An exposed beta sheet poses a particular chemical problem: a binder has to cover its hydrophobic side chains while accommodating the charged groups and loop backbone around them. This site, on an AMIN domain-containing protein from Nocardioides, mixes aliphatic residues and a phenylalanine with several arginines and an aspartate.

The target sequence is: MTMLQAATEDRIAIHTVKNPAAGQLVEIGAGNRLDVKFTHGLTSSWEVVTRPVNLVPLAVGRASFSFLAFRTDVPVQELVLRRSSGETRTLRVVTQP

The starting design, a helical minibinder of 81 residues, is: SIYREVARNLKRLAKYLRDLDREEVLKVLSNFLEFVGGDERIRDIFERLMYEFKEEKISPKELMEELFKEIEKLEKEEERR

Computed backbone of the complex, before any changes:
């Protein structure tokens, strides 16, 4: 057990990925927030098709998504998002301890 | 302990729940439960308190306080075994 008395609150870093490339590798620390945003296409919407269970959705918008990442024993997982046009984006997510 | 870990994760999640309305809180907690709900006792606690919250029998503050209280009880029971 750590006896360190921390005056600071637990900090949650936010990692933002804008317009991810197909197959993009995303590394995120456990306990941190992952934001995925799409800024192209004024009327396009996106949806989550496949979600790693350790990425807990915090907010889901038309073209933006926020997850809190929790520790997992699975080394690499896929987050799959799909545009209203049918285009998909697969992100390869590695959640670091 | 699994219960200590759930409490830590819930504490981090709670920061995001503060500004959400009742339906949004329920949705986020349901998503969280998919992650932690393999333990039956955790699932039972969340489902009961989330139901009371959905029925407006407890406030958002009371919901979070009771969740942490119940998880702490489980952690202490585990330590005594």
């Amino acid at each position: 057990m750590t006896m360190l008395q921390a005056a600071t609150e637990d900090r949650i870093a936010i990692h933002t990925v804008k317009n991810p490339a197909a197959g993009q590798l995303v590394e995120i620390g456990a306990g941190n927030r992952l934001d995925v945003k799409f800024t192209h296409g004024l009327t396009s919407s996106w949806e989550v098709v496949t979600r790693p269970v350790n990425l807990v959705p915090l907010a889901v918008g038309r073209a933006s998504f926020s997850f809190l990442a929790f520790r997992t024993d699975v080394p690499v997982q896929e987050l799959v998002l799909r545009r209203s046009s049918g285009e998909t984006r697969t992100l390869r997510v590695v959640t670091q301890p | 302990s699994i219960y200590r870990e759930v409490a830590r994760n819930l504490k981090r999640l709670a920061k995001y729940l503060r500004d959400l309305d009742r339906e949004e809180v329920l949705k986020v907690l349901s998503n969280f439960l998919e992650f932690v709900g393999g333990d039956e006792r955790i699932r039972d606690i969340f489902e009961r308190l989330m139901y009371e919250f959905k029925e407006e029998k407890i406030s958002p503050k009371e919901l979070m306080e009771e969740l942490f209280k119940e998880i702490e009880k489980l952690e202490k029971e585990e330590e005594r075994r």

All structures here are predicted, and every change in binding is computed from them rather than measured.

## Step 1: Phe35Val

Phe35Val, in the binder's second helix, is predicted to weaken binding. The phenyl ring lies against target Val53, Asn54 and Phe70, whereas the valine variant cannot be placed reliably. Valine is probably too short to cover that patch.

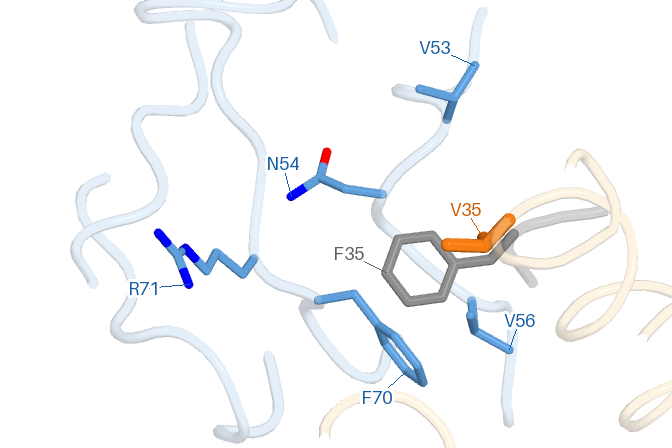
Phe35Val, with the old side chain gray, the new one orange, and target residues including Val53, Asn54 and Phe70 blue. Only one of the repeated predictions is pictured each time, with dashes for its possible hydrogen bonds; some don't hold up in repeat predictions, and the text doesn't count them.

## Step 2: Lys15Asn

With Lys15Asn, in the first helix, computed binding goes down. Asparagine keeps lysine's hydrogen bond to the backbone of target Asp10, but the binder shifts and its Tyr16 loses contact with target Arg33, which may explain the cost.

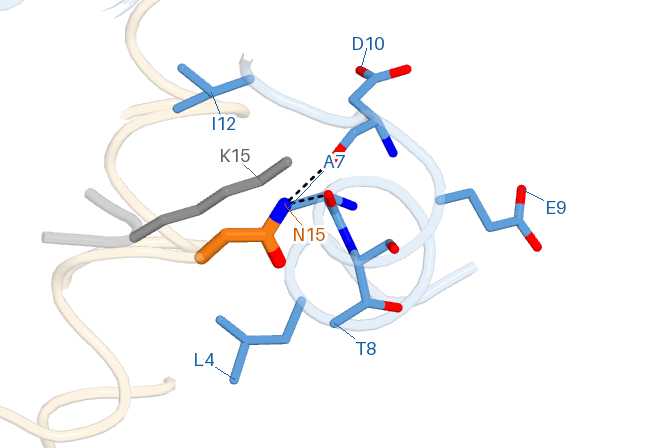
Lys15Asn near target Glu9, Asp10 and Ile12.

## Step 3: Phe35Leu

Phe35Leu is computed to be unfavorable. Leucine is larger than valine, yet the binding geometry is again uncertain. Hydrophobicity alone seems insufficient to replace a flat ring against target Val53 and Phe70.

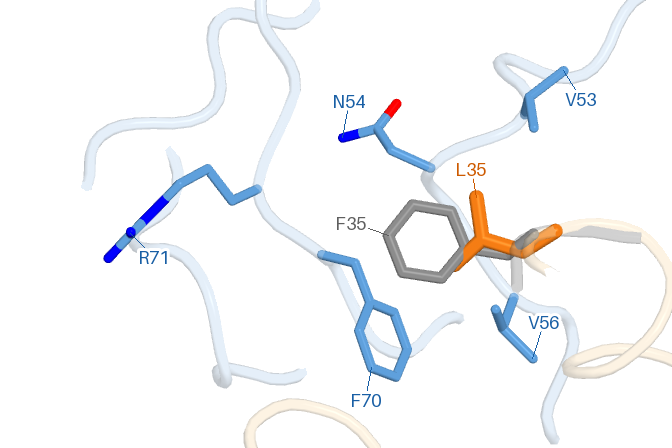
Phe35Leu beside target Val53, Asn54 and Phe70.

## Step 4: Glu5Lys and Tyr16Phe

Together, Glu5Lys and Tyr16Phe in the first helix are predicted to destabilize the complex severely. Glu5 forms a salt bridge with target Arg71, and Tyr16 covers target Ile12, Arg33 and Leu58. The variant has no dependable placement. Charge reversal is a plausible cause, but this pair cannot separate the effects.

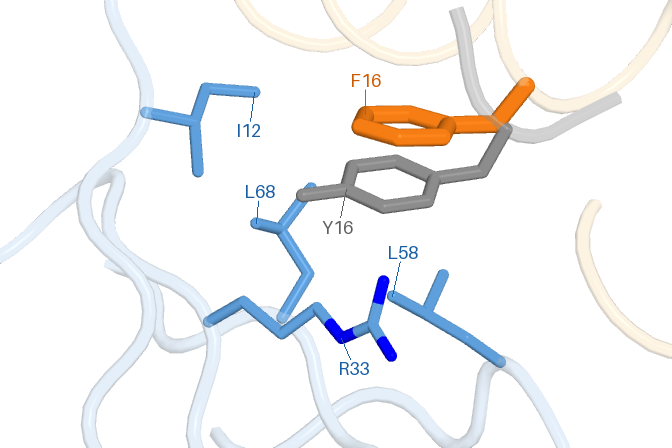
Tyr16Phe, laid onto the earlier design's pose, with target Ile12, Arg33, Leu58 and Leu68.

## Step 5: Lys15Met and Phe35Ile

Combining Lys15Met with Phe35Ile is predicted to be harmful, and no clear binding mode emerges. Methionine cannot donate lysine's hydrogen bond to target Asp10, and isoleucine offers target Phe70 no ring. Either loss could matter.

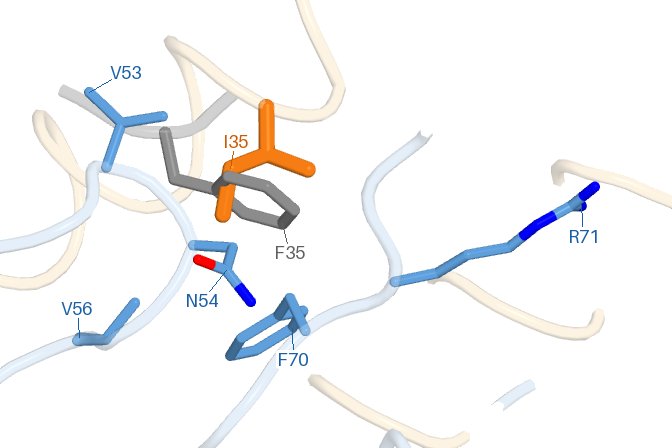
Phe35Ile beside target Val53, Asn54 and Phe70.

## Step 6: Asn9Asp

With Asn9Asp, in the first helix, computed binding goes up sharply, and this becomes the working design. Both side chains rest against target Phe70, but binder Arg12 now hydrogen-bonds to the backbone of target Gly31. The negative charge may also suit nearby target Arg71, although no salt bridge from Asp9 appears here.

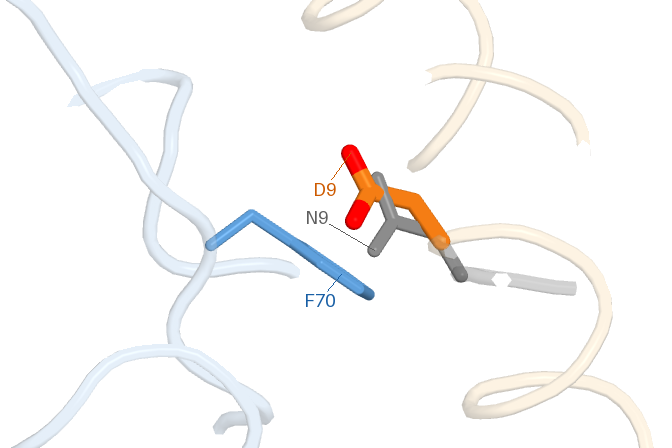
Asn9Asp next to target Phe70.

## Step 7: Asp9Asn and Leu13Met

Asp9Asn with Leu13Met is predicted to weaken binding greatly. These first-helix positions touch target Phe70 and Leu68 respectively, and the variant's contacts are uncertain. Undoing the previous gain could account for the drop, so methionine's share is unknown.

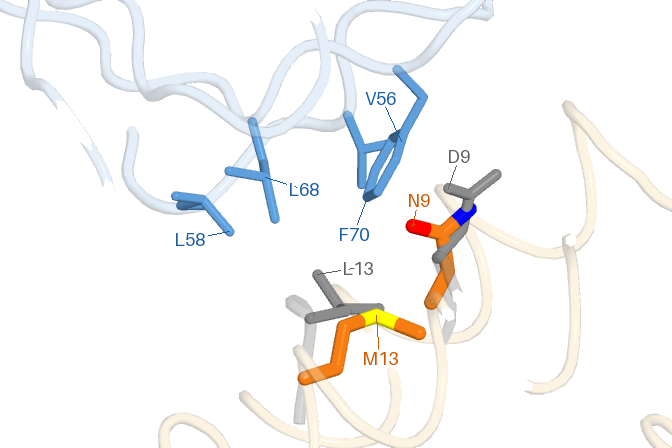
Leu13Met and Asp9Asn, laid onto the earlier design's pose, with target Val56, Leu58, Leu68 and Phe70.

## Step 8: Asn31Asp and Phe35Trp

The second-helix pair Asn31Asp and Phe35Trp is computed to be unfavorable. Asp31 stays against target Pro57 and adds a salt bridge to target Arg51. Trp35 keeps the old ring's partners and hydrogen-bonds to the backbone of target Arg71, which also gains salt bridges with binder Glu5 and Asp9. These richer contacts do not explain the loss.

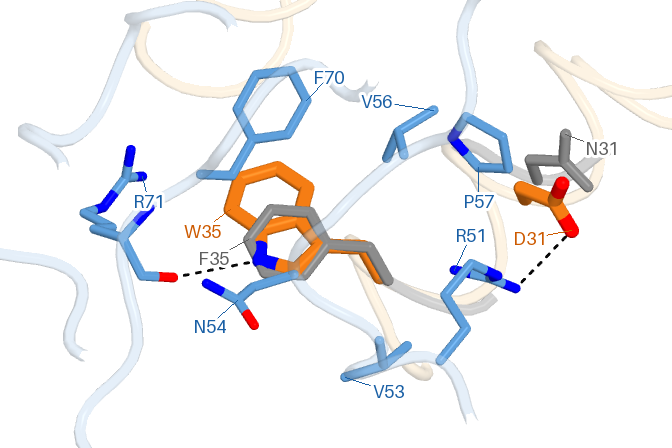
Phe35Trp and Asn31Asp with target Arg51, Pro57, Phe70 and Arg71.

## Step 9: Phe35Trp

Alone, Phe35Trp is predicted to be very harmful. The indole additionally reaches target Val56, but binder Arg12 loses its hydrogen bond to target Gly31. Perhaps the bulkier ring disturbs how the first helix sits. The milder loss in step 8 suggests that Asn31Asp partly compensates alongside tryptophan.

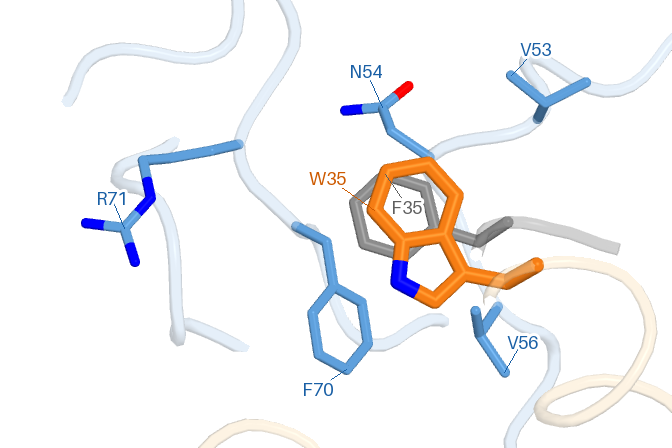
Phe35Trp among target Val53, Asn54, Val56 and Phe70.

## Step 10: Arg12His and Leu13Phe

Computed binding goes down steeply with Arg12His and Leu13Phe. Arg12 bonds to the backbone of target Gly31 and Leu13 meets target Leu68, but their replacements yield no trustworthy arrangement. Histidine may be too short, phenylalanine too bulky, or both.

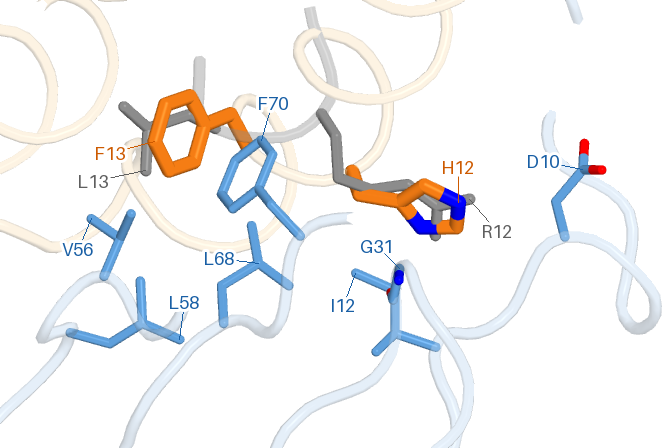
Arg12His and Leu13Phe with target Ile12, Gly31, Leu68 and Phe70.

## Step 11: Arg8Trp

Arg8Trp, in the first helix, is predicted to destabilize the complex. Arg8 sits near the like charge of target Arg71, while tryptophan finds no lasting partner. Removing a repulsion would ordinarily help, so the contacts leave this result unexplained.

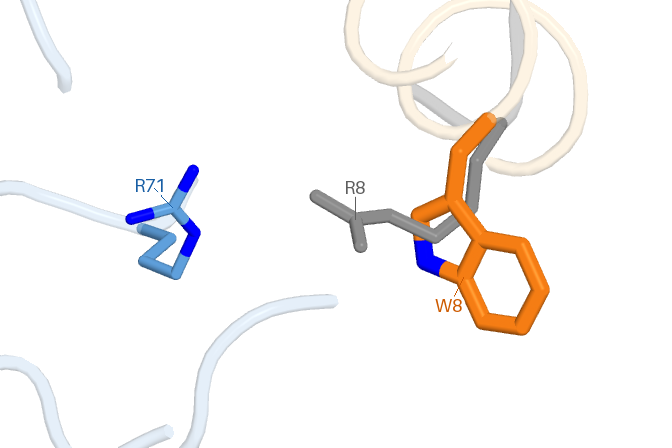
Arg8Trp near target Arg71.

## Step 12: Arg12Tyr

Arg12Tyr is predicted to weaken binding. Tyrosine spreads over target Ile12, Gly31 and Phe70, and binder Lys15 also gains contact with that isoleucine. However, the hydrogen bond to target Gly31 disappears, and the extra packing apparently cannot replace it.

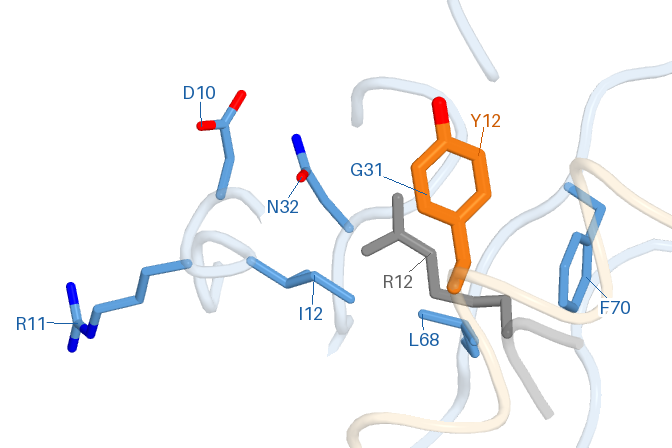
Arg12Tyr with target Ile12, Gly31 and Phe70.

## Step 13: Arg12Val and Phe32Leu

Arg12Val with Phe32Leu is computed to be strongly unfavorable, and the binder's position becomes doubtful. Valine's side chain cannot hydrogen-bond to target Gly31, while leucine removes the second-helix ring that covers target Val56 and Phe70. Both edits may contribute.

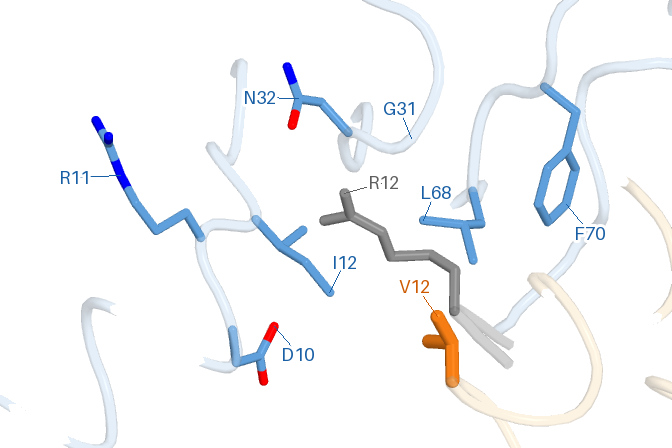
Arg12Val, laid onto the earlier design's pose, with target Ile12, Gly31 and Phe70.

## Step 14: Leu13Ile

With Leu13Ile, computed binding goes down. Isoleucine retains the contact with target Leu68 and adds target Val56 and Phe70, so lost contacts are not the explanation. Its beta branch may fit the helix or the surface less comfortably.

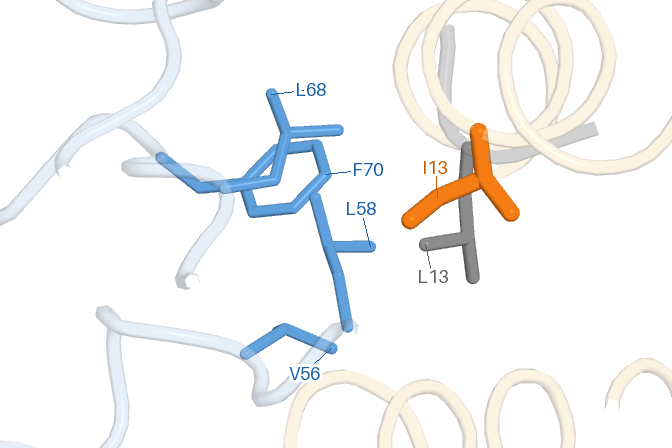
Leu13Ile among target Val56, Leu58, Leu68 and Phe70.

## Step 15: Glu34Ala

Glu34Ala, in the second helix, is predicted to be harmful. Glutamate forms a salt bridge with target Arg51, whereas the short, neutral alanine makes no persistent contact. That charge pair appears to be useful.

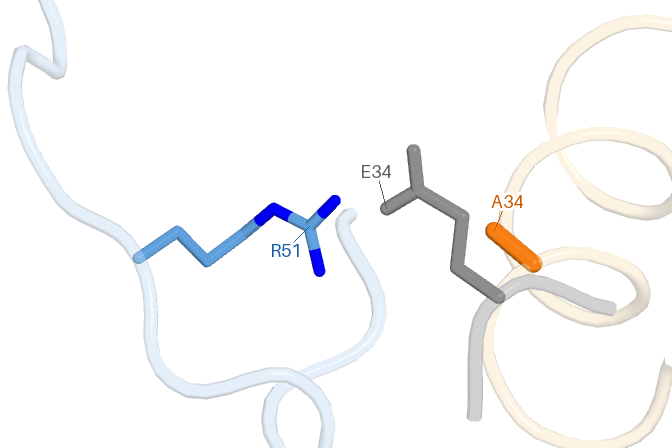
Glu34Ala near target Arg51.

## Step 16: Lys15Arg and Phe35Tyr

Lys15Arg with Phe35Tyr is predicted to strengthen binding, and both enter the working design. Position 15 trades the salt bridge it makes at this stage with target Asp10 for packing against target Ile12. Tyr35 preserves the ring contacts and adds a hydrogen bond to the backbone of target Arg71, while binder Asn31 gains one to target Arg51. Tyrosine plausibly supplies a donor without tryptophan's bulk, but neither edit can be credited alone.

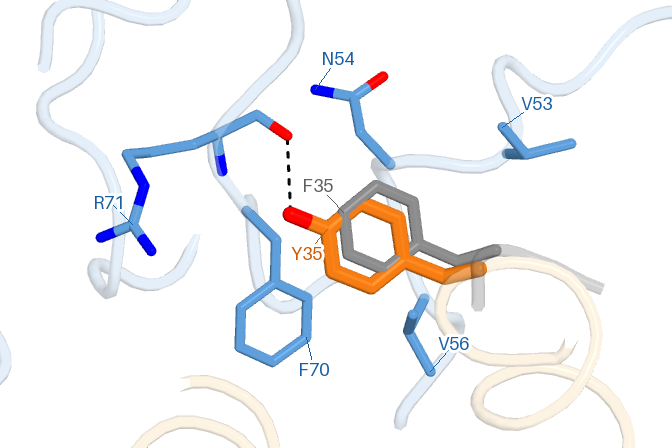
Phe35Tyr with target Val53, Asn54, Phe70 and Arg71.

## Step 17: Tyr16Phe

Tyr16Phe is predicted to stabilize the complex and is carried forward. The ring still covers target Ile12, Arg33 and Leu58 and now reaches target Leu68, perhaps settling better on this largely nonpolar patch without its hydroxyl. This points toward Glu5Lys as the problem in step 4, although the surrounding sequence differs.

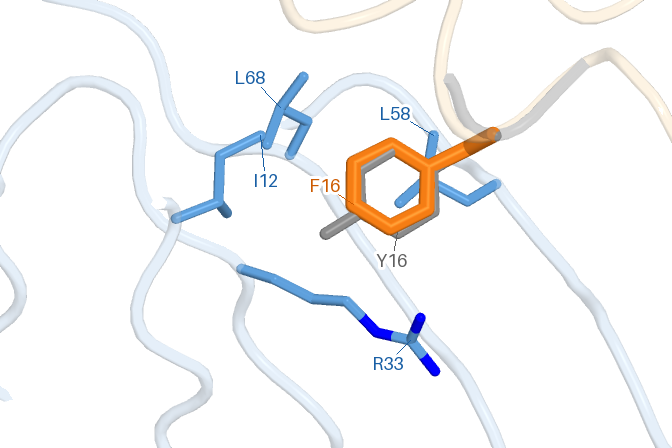
Tyr16Phe with target Ile12, Arg33, Leu58 and Leu68.

## Step 18: Ala7Val

Ala7Val, in the first helix, is predicted to be harmless, leaving computed binding about the same. Neither side chain engages the target consistently, and the working design keeps alanine.

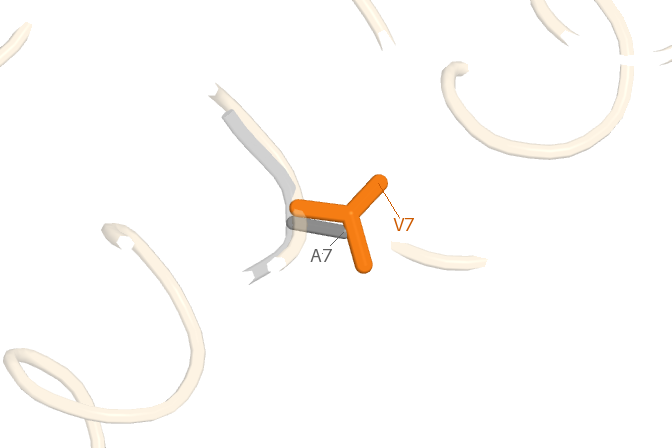
Ala7Val, with no target residue close enough to be drawn.

## The resulting design

The best design carries Asn9Asp, Lys15Arg, Tyr16Phe and Phe35Tyr. Its computed binding is far better than the starting design's, and its interface is predicted with confidence.

Its sequence is: SIYREVARDLKRLARFLRDLDREEVLKVLSNFLEYVGGDERIRDIFERLMYEFKEEKISPKELMEELFKEIEKLEKEEERR

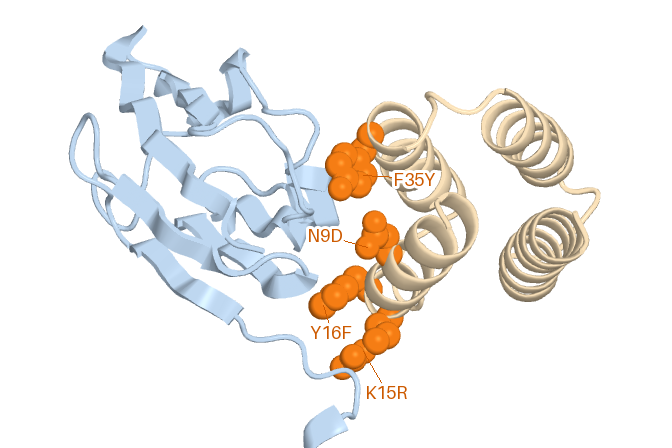
The whole final complex, with the target pale blue, the binder pale orange, and side chains that differ from the start as orange spheres.

## What this target wants

The predictions favor a hydrophobic center drawn from both helices: binder Leu13 against target Leu68, Phe16 across target Ile12, Arg33, Leu58 and Leu68, and Phe32, never edited alone, over target Val56 and Phe70. Binder position 35 does best with a single aromatic ring on target Val53, Asn54 and Phe70, where tyrosine can also bond to the backbone of target Arg71.

Around that center, they favor aspartate at binder position 9, the largest single gain, arginine at 12 to reach the backbone of target Gly31, and glutamate at 34 to pair with target Arg51, which binder Asn31 also engages. A long, positive side chain at 15 appears to suit the loop around target Asp10.

They disfavor aliphatic residues or tryptophan at binder position 35, replacing Arg12 or Leu13, tryptophan at 8, alanine at 34, and probably lysine at 5. Extra contacts alone are a poor guide, since several variants gain them while computed binding falls.